Biochemist: The target is the transcription regulator PadR N-terminal domain-containing protein from Bacilli: MGKTNQFKKGVLELCVLYLLQNRDRYGYELTQKVDKYISLTEGALYPILRRLVKEGYCETYLKESSNGPARKYYKITSEGREYLTDLESEWTIFVKNVSLIKMEEDNEED

The starting binder is a nanobody, numbered sequentially like the target: EVQLVESGGGVVQPGGSLRLSCVASRIDISDDMMAWYRQTPGNQRDWLATISDEDITFYADSVKGRFTVSRDNAKNTVYLQMNSLRPEDTALYYCRDDDLGYWGQGTLVTVSS

Predicted complex (target, then binder):
């Protein structure tokens, strides 16, 4: 996983914002949901979450549970929703361009 | 690798007090939700207390008024002050970083005469 960490870092903001667009979530919940599909190293989302809050794309609040620990929840802001739209567009273009590079190699073999 | 190490457990008489410590290494817990849990044999771990990164505290009803959670960020340490201990407080006590999901190894508290 060491050699894929830089690749994953670029998409982790997108993944987090996707998970927050329709509901607020706490940090460990976000980690578990991303890790289900993309293997994460220890604490990999923490720097992402801190940056999203610092930049104003998310905000936090504490929520008590009636039968469990209080948790720090993340909530996407209106600025965060705009950023999500930009990130998704950039990701779509990136994936398309990688596919075009692959087609360049396939065409040369033909 | 990340470690949370609890200490301060022991044997104490009913009505007595103990102070547990949880020292973290290889992470900085200053910005994390930190919590204490306990477990008796054959049961799931029960949540006891939580302290936020801004020192806001929350307690389970079973320990409210008797237990106090605190932190010392300079020592990367969380504490649980346990007063007015009862035999039903006998358990293995765990600290957890609730933001990252790391558990400590546990420290045993026994309350008996």
């Amino acid at each position: 996983m060491g050699k894929t960490n830089q690749f994953k870092k670029g998409v982790l903001e997108l993944c987090v914002l996707y998970l927050l667009q329709n509901r607020d979530r706490y940090g460990y919940e976000l980690t578990q949901k991303v890790d289900k599909y993309i293997s994460l190293t220890e604490g990999a989302l923490y720097p992402i979450l801190r940056r999203l809050v610092k930049e104003g794309y998310c905000e936090t609040y504490l929520k008590e549970s009636s039968n469990g620990p209080a948790r720090k929840y993340y909530k996407i802001t209106s600025e965060g929703r705009e950023y999500l739209t930009d990130l998704e567009s950039e990701w779509t273009i990136f994936v398309k361009n990688v596919s075009l590079i692959k087609m360049e190699e396939d065409n040369e073999e033909d | 690798e990340v470690q949370l190490v609890e200490s301060g457990g022991g044997v104490v008489q009913p009505g007595g007090s103990l102070r547990l410590s949880c020292v973290a290494s290889r992470i900085d817990i200053s910005d994390d939700m930190m919590a204490w849990y306990r477990q008796t044999p054959g049961n799931q771990r029960d949540w006891l207390a939580t302290i936020s990164d801004e020192d806001i505290t929350f307690y389970a009803d079973s320990v409210k008024g008797r237990f106090t959670v605190s932190r010392d960020n300079a020592k990367n340490t969380v504490y649980l002050q346990m007063n007015s201990l009862r035999p039903e407080d006998t358990a293995l006590y765990y600290c957890r970083d609730d933001d990252l999901g790391y558990w400590g190894q546990g420290t045993l508290v026994t309350v008996s005469s």

Structural biologist: All structures and outcomes here are a model's predictions, plausible but unverified by measurement.

Biochemist: In the binder, S52 in CDR2 rests against target L62, and G101 in CDR3 grazes target Y28. Would S52T+G101E strengthen the grip?

Structural biologist: No, it weakens the predicted grip. The mutant has no reliable placement on the target, so I can't describe new contacts or say which replacement is responsible. The starting design remains the current lead.

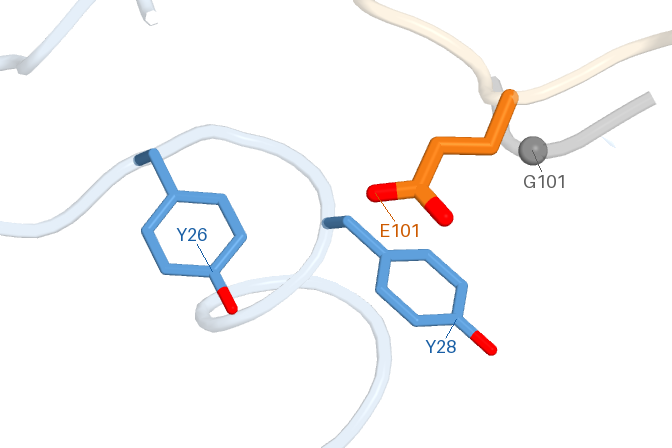
G101E beside target Y26 and Y28, with the old side chain gray, the new one orange and target residues blue. Here and below, any dashes link polar atoms that lie close in one sampled model; the discussion ignores those that don't recur across predictions.

Biochemist: Binder M33 in CDR1 lies against target L62, A70, R71 and K72, and binder F58 in CDR2 against target L62, E64 and A70. Does M33Y+F58Q make the binder less effective?

Structural biologist: Yes, far less effective in the prediction, with no convincing bound arrangement. A bulky ring replaces flexible methionine while a polar amide replaces phenylalanine. Either might disturb the nonpolar cover over the strand residue L62 of the target.

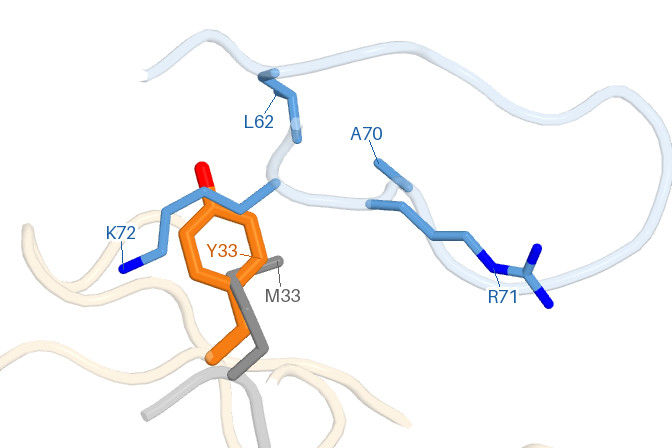
M33Y with target L62, A70, R71 and K72.

Biochemist: Take S52A alone, at the serine touching target L62. Does binding rise?

Structural biologist: No, predicted binding falls, and the binder's position becomes uncertain. Alanine removes a hydroxyl, but the serine makes no hydrogen bond to the target, so the contacts don't explain the drop.

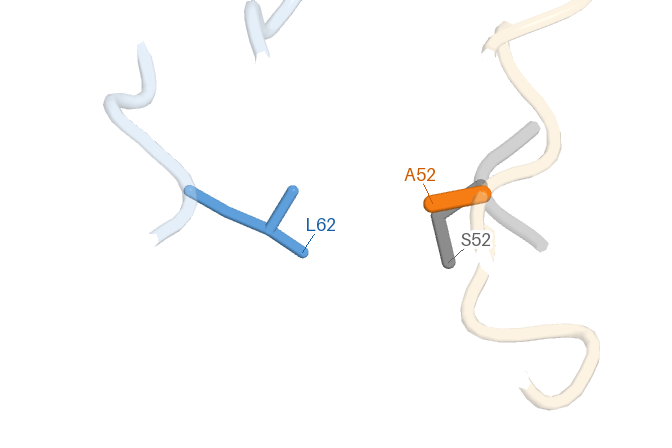
S52A next to target L62.

Biochemist: Would F58L, replacing the ring that meets target L62, E64 and A70, tighten the hold?

Structural biologist: No, the modelled hold is far weaker, and no dependable complex emerges. Leucine is still hydrophobic, so that property alone seems insufficient. This patch probably needs the broad, flat face of an aromatic ring.

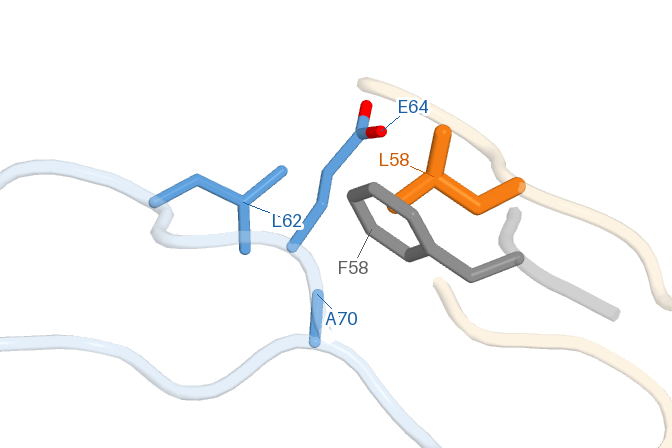
F58L with target L62, E64 and A70.

Biochemist: Binder T50 in CDR2 only brushes target P69 and A70, while binder Y102 in CDR3 touches and hydrogen-bonds to target E42. Does T50N+Y102H render the binder less effective?

Structural biologist: No, it is predicted to be more effective, and becomes the current lead. N50 settles against target P69 and hydrogen-bonds to the backbone of target A70, while H102 keeps both interactions with target E42. Elsewhere, binder I27 gains contact with target Y46, and binder M33 loses target R71. An amide suits an exposed loop backbone, which may explain the gain, though neither replacement is tested alone.

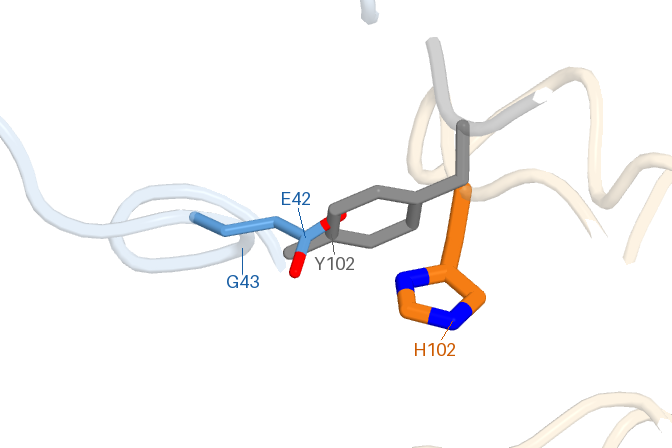
Y102H beside target E42 and G43.

Biochemist: Binder L100 in CDR3 leans on target Y46. Tell me whether binding rises after L100Y.

Structural biologist: Yes, computed binding rises, and Y100 joins the current lead. The tyrosine still meets Y46 on the target's helix and also reaches E42 and G43 in the target's adjoining loop. Binder D99 now nestles against target K72 too. The larger ring probably covers surface that leucine leaves open.

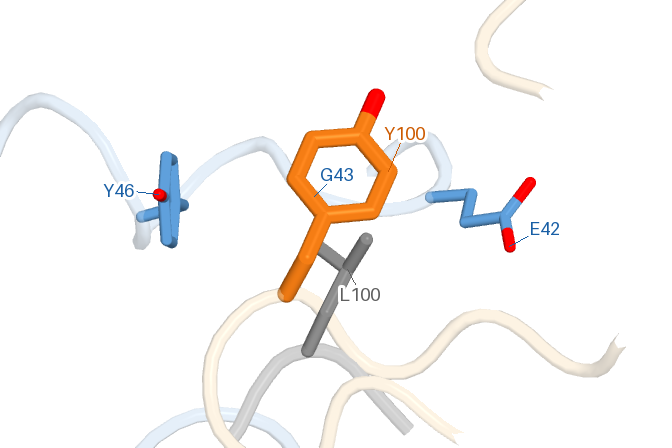
L100Y with target E42, G43 and Y46.

Biochemist: Binder S52 and F58 both still touch target L62, with the ring also on target E64 and A70. Would S52A+F58L strengthen this lead's grip?

Structural biologist: No, it greatly weakens the expected grip, leaving no trustworthy placement. Each replacement hurts the starting design alone, and the improved contacts elsewhere apparently cannot make up for the pair.

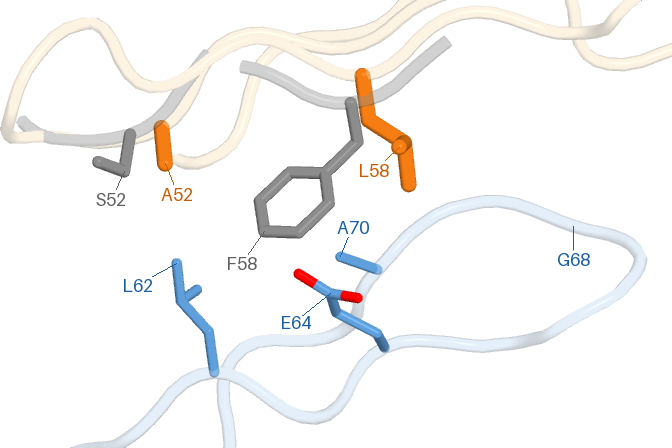
S52A+F58L with target L62, E64, G68 and A70.

Biochemist: Binder I56 in CDR2 sits against target L62, while binder D98 in CDR3 has no steady partner on the target. Does I56A+D98H make binding less effective?

Structural biologist: Yes, much less effective by prediction. A56 hardly reaches target L62, H98 meets target P69, and binder Y100 loses its packing against target E42. Trimming the isoleucine plausibly uncovers nonpolar surface, although the histidine could also shift CDR3.

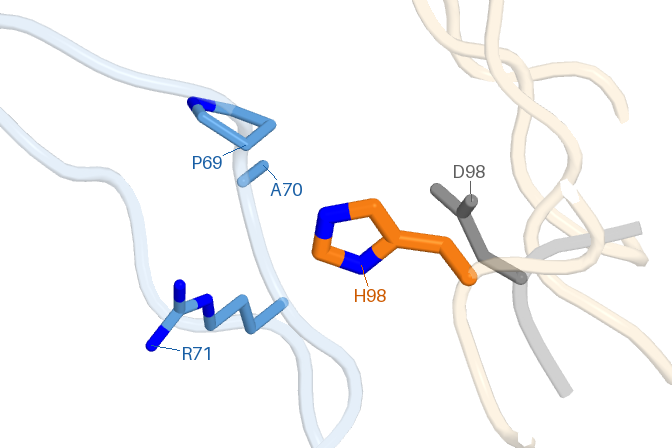
D98H near target P69, A70 and R71.

Biochemist: In the binder's CDR1, I27 and D32 both contact target Y46, with D32 adding a hydrogen bond. Does binding rise after I27L+D32E?

Structural biologist: No, it falls sharply in the model. Both new residues keep those interactions, and binder Y100 gains a hydrogen bond to the backbone of target E42, but binder D99 comes off target Y46. Altered branching and length may disturb the fit around that tyrosine, though the contacts hardly account for so large a loss.

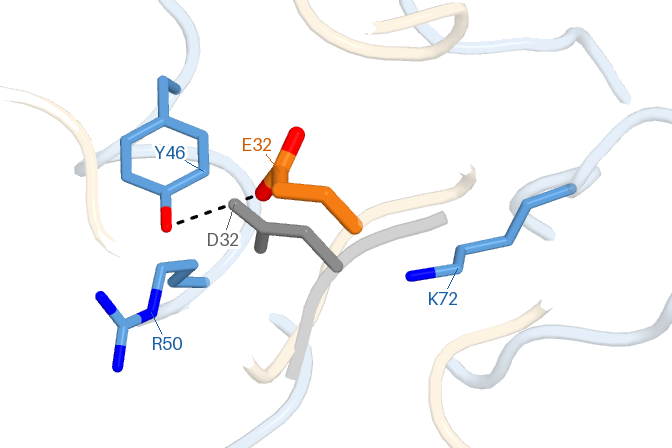
D32E with target Y46, R50 and K72.

Biochemist: Binder M33 now rests on target L62, and binder N50 engages target P69 and the A70 backbone. Would M33Q+N50V improve the grip?

Structural biologist: No, the predicted grip is far weaker, without a clear docking position. Glutamine brings polarity to a nonpolar contact, and valine's side chain cannot hydrogen-bond. Either could be costly.

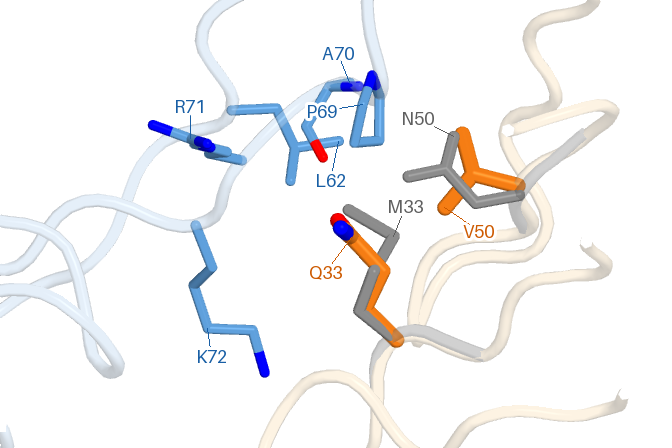
M33Q+N50V laid onto the earlier design's pose, with target L62, P69, A70, R71 and K72.

Biochemist: M33L+F58N changes two binder residues on target L62, the second also touching target E64 and A70. Does it leave the binder less effective?

Structural biologist: Yes, far less effective as modelled, and its contacts are too uncertain to read. That fits the other mutants lacking a ring at binder position 58, so it says little about leucine at 33.

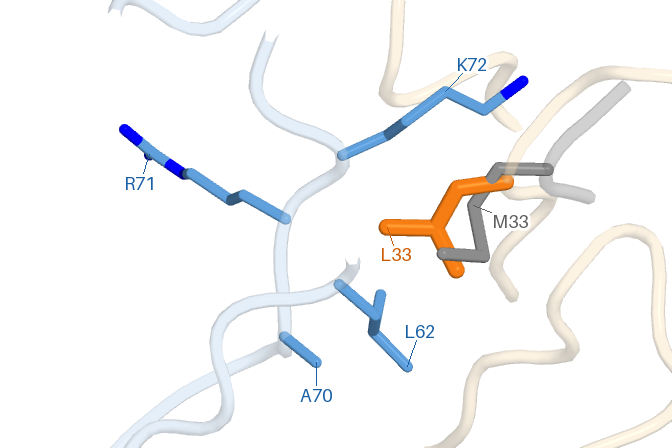
M33L with target L62, A70, R71 and K72.

Biochemist: In the binder's CDR3, R96 has no steady target contact, and G101 now just skims target E42. Does binding go up with R96Y+G101E?

Structural biologist: Yes, predicted binding rises, making this the current lead. E101 lies against Y28 and T31 on a target helix and hydrogen-bonds to that threonine. Y96 has no steady target contact either, and binder N50 loses its packing with target P69. Glutamate probably helps by reaching surface that glycine cannot. Removing arginine might also help, since it sits near the like-charged target R71 in the starting design, so I can't divide the credit.

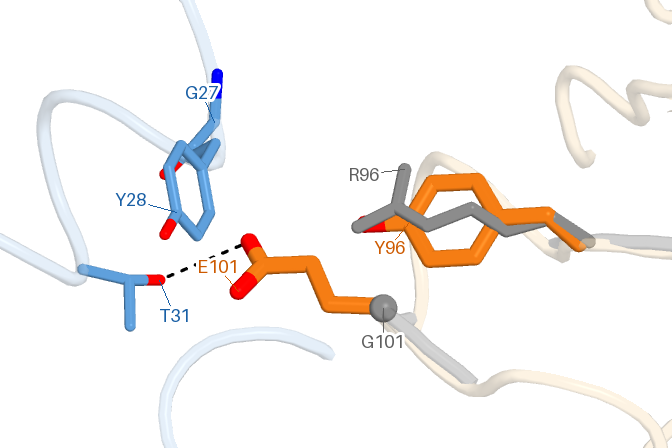
R96Y+G101E with target G27, Y28 and T31.

Biochemist: Binder D99 touches target Y46 and K72, forming a salt bridge with the lysine, and binder E101 meets target Y28 and T31. Would D99Q+E101T strengthen the hold?

Structural biologist: No, the computed hold weakens greatly. Q99 keeps only target Y46, and T101 only target Y28. In the binder's CDR1, I27 leaves target Y46, and D31 and D32 lose hydrogen bonds to target K72 and Y46, respectively. Binder N50 regains target P69 and binder D53 forms a salt bridge with target K72, but this seemingly cannot offset the lost charge and reach.

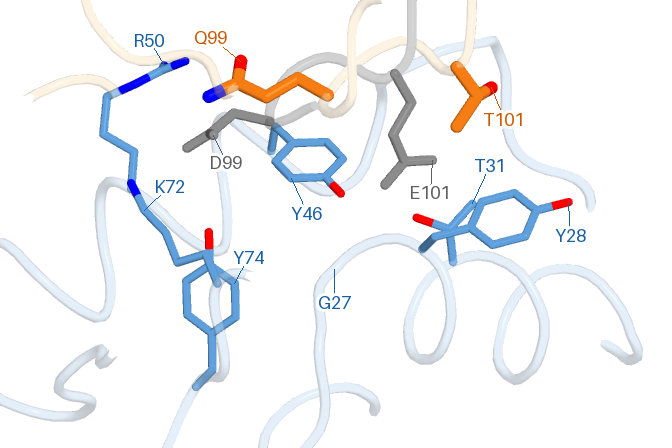
D99Q+E101T with target residues including Y28, T31, Y46 and K72.

Biochemist: Binder S52 adjoins target L62, and binder H102 touches and hydrogen-bonds to target E42. Does S52D+H102Y render the binder less effective?

Structural biologist: Yes, it is expected to be far less effective, with no settled binding geometry. Tyrosine at 102 engages target E42 in the starting design, so I suspect the charge placed beside the target's leucine, though the pair doesn't isolate it.

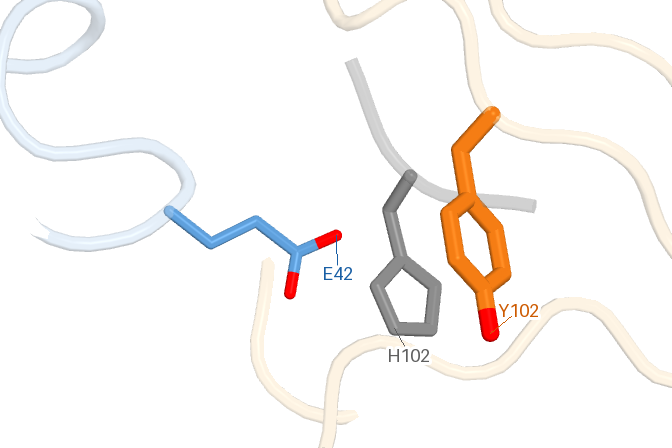
H102Y beside target E42.

Biochemist: Binder D32 touches and hydrogen-bonds to target Y46 and now forms a salt bridge with target R50. Binder F58 covers target L62, E64 and A70. Does binding rise after D32N+F58Y?

Structural biologist: No, it stays about flat in the prediction, so the current lead stands. N32 keeps the interactions with target Y46 but loses the salt bridge, while Y58 covers the same patch. Preserving shape may be enough at both sites, although opposing effects could cancel.

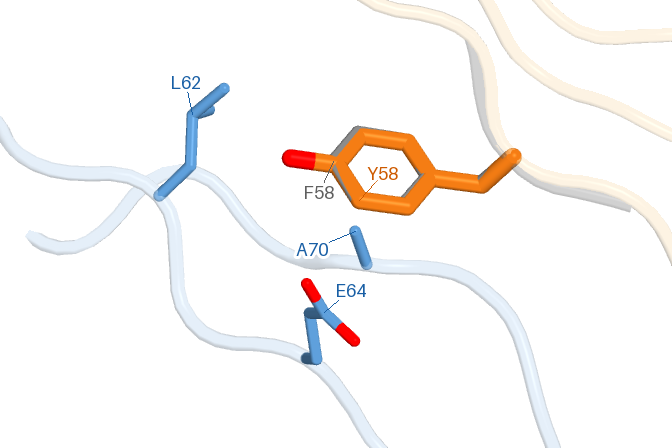
F58Y with target L62, E64 and A70.

Biochemist: Would S52A, at the serine against target L62, strengthen the current lead's grip?

Structural biologist: No, predicted binding stays roughly where it is, and serine is retained. A52 still touches target L62. The same replacement hurts the starting design, so perhaps the added contacts elsewhere now make the hydroxyl dispensable.

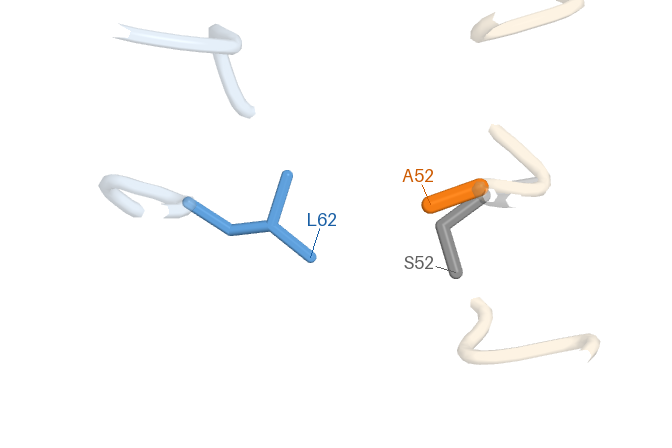
S52A beside target L62.

Biochemist: Binder D98 makes only glancing contact with target R71. Does D98E make the binder less effective?

Structural biologist: No, it is about equally effective in the model, and isn't carried forward. E98 merely brushes target P69 and A70, while binder M33 picks up target A70. The longer acid apparently finds no useful partner.

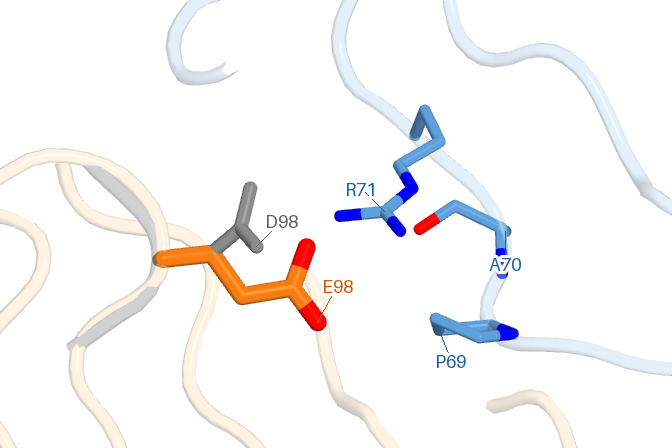
D98E near target P69, A70 and R71.

Biochemist: Which design is best overall?

Structural biologist: The one carrying T50N+R96Y+L100Y+G101E+Y102H. It is predicted to bind far better than the start, with a confidently modelled interface: EVQLVESGGGVVQPGGSLRLSCVASRIDISDDMMAWYRQTPGNQRDWLANISDEDITFYADSVKGRFTVSRDNAKNTVYLQMNSLRPEDTALYYCYDDDYEHWGQGTLVTVSS

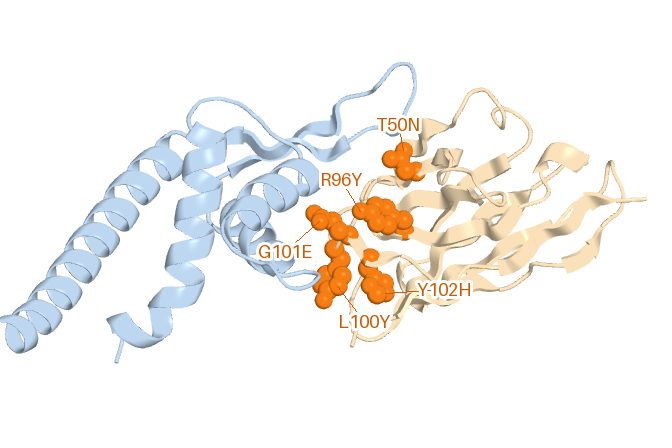
The whole final complex, with the target pale blue, the binder pale orange and side chains that differ from the start as orange spheres.

Biochemist: What does this target want from a binder?

Structural biologist: The predictions favor nonpolar cover over target L62, supplied by binder M33, I56 and an aromatic ring at 58, with a small, neutral residue at 52. Along the neighboring target loop, binder framework residue W47 meets target G68 and P69, and binder N50 offers an amide to the backbone of target A70.

Around target Y46, they favor binder I27, a short hydrogen-bonding residue at 32 and a broad tyrosine at 100. Binder D99 pairs with target K72, and binder D31 and D32 with target R50, though the charge at 32 appears dispensable. Binder E101 and H102 extend the interface with hydrogen bonds to target T31 and E42, respectively.

The clearest thing to avoid is losing the ring at binder position 58. On the weaker evidence of paired replacements, the predictions also disfavor replacing M33, putting an acid at 52, trimming I56, reshaping 27 and 32 together, or removing the acids at 99 and 101.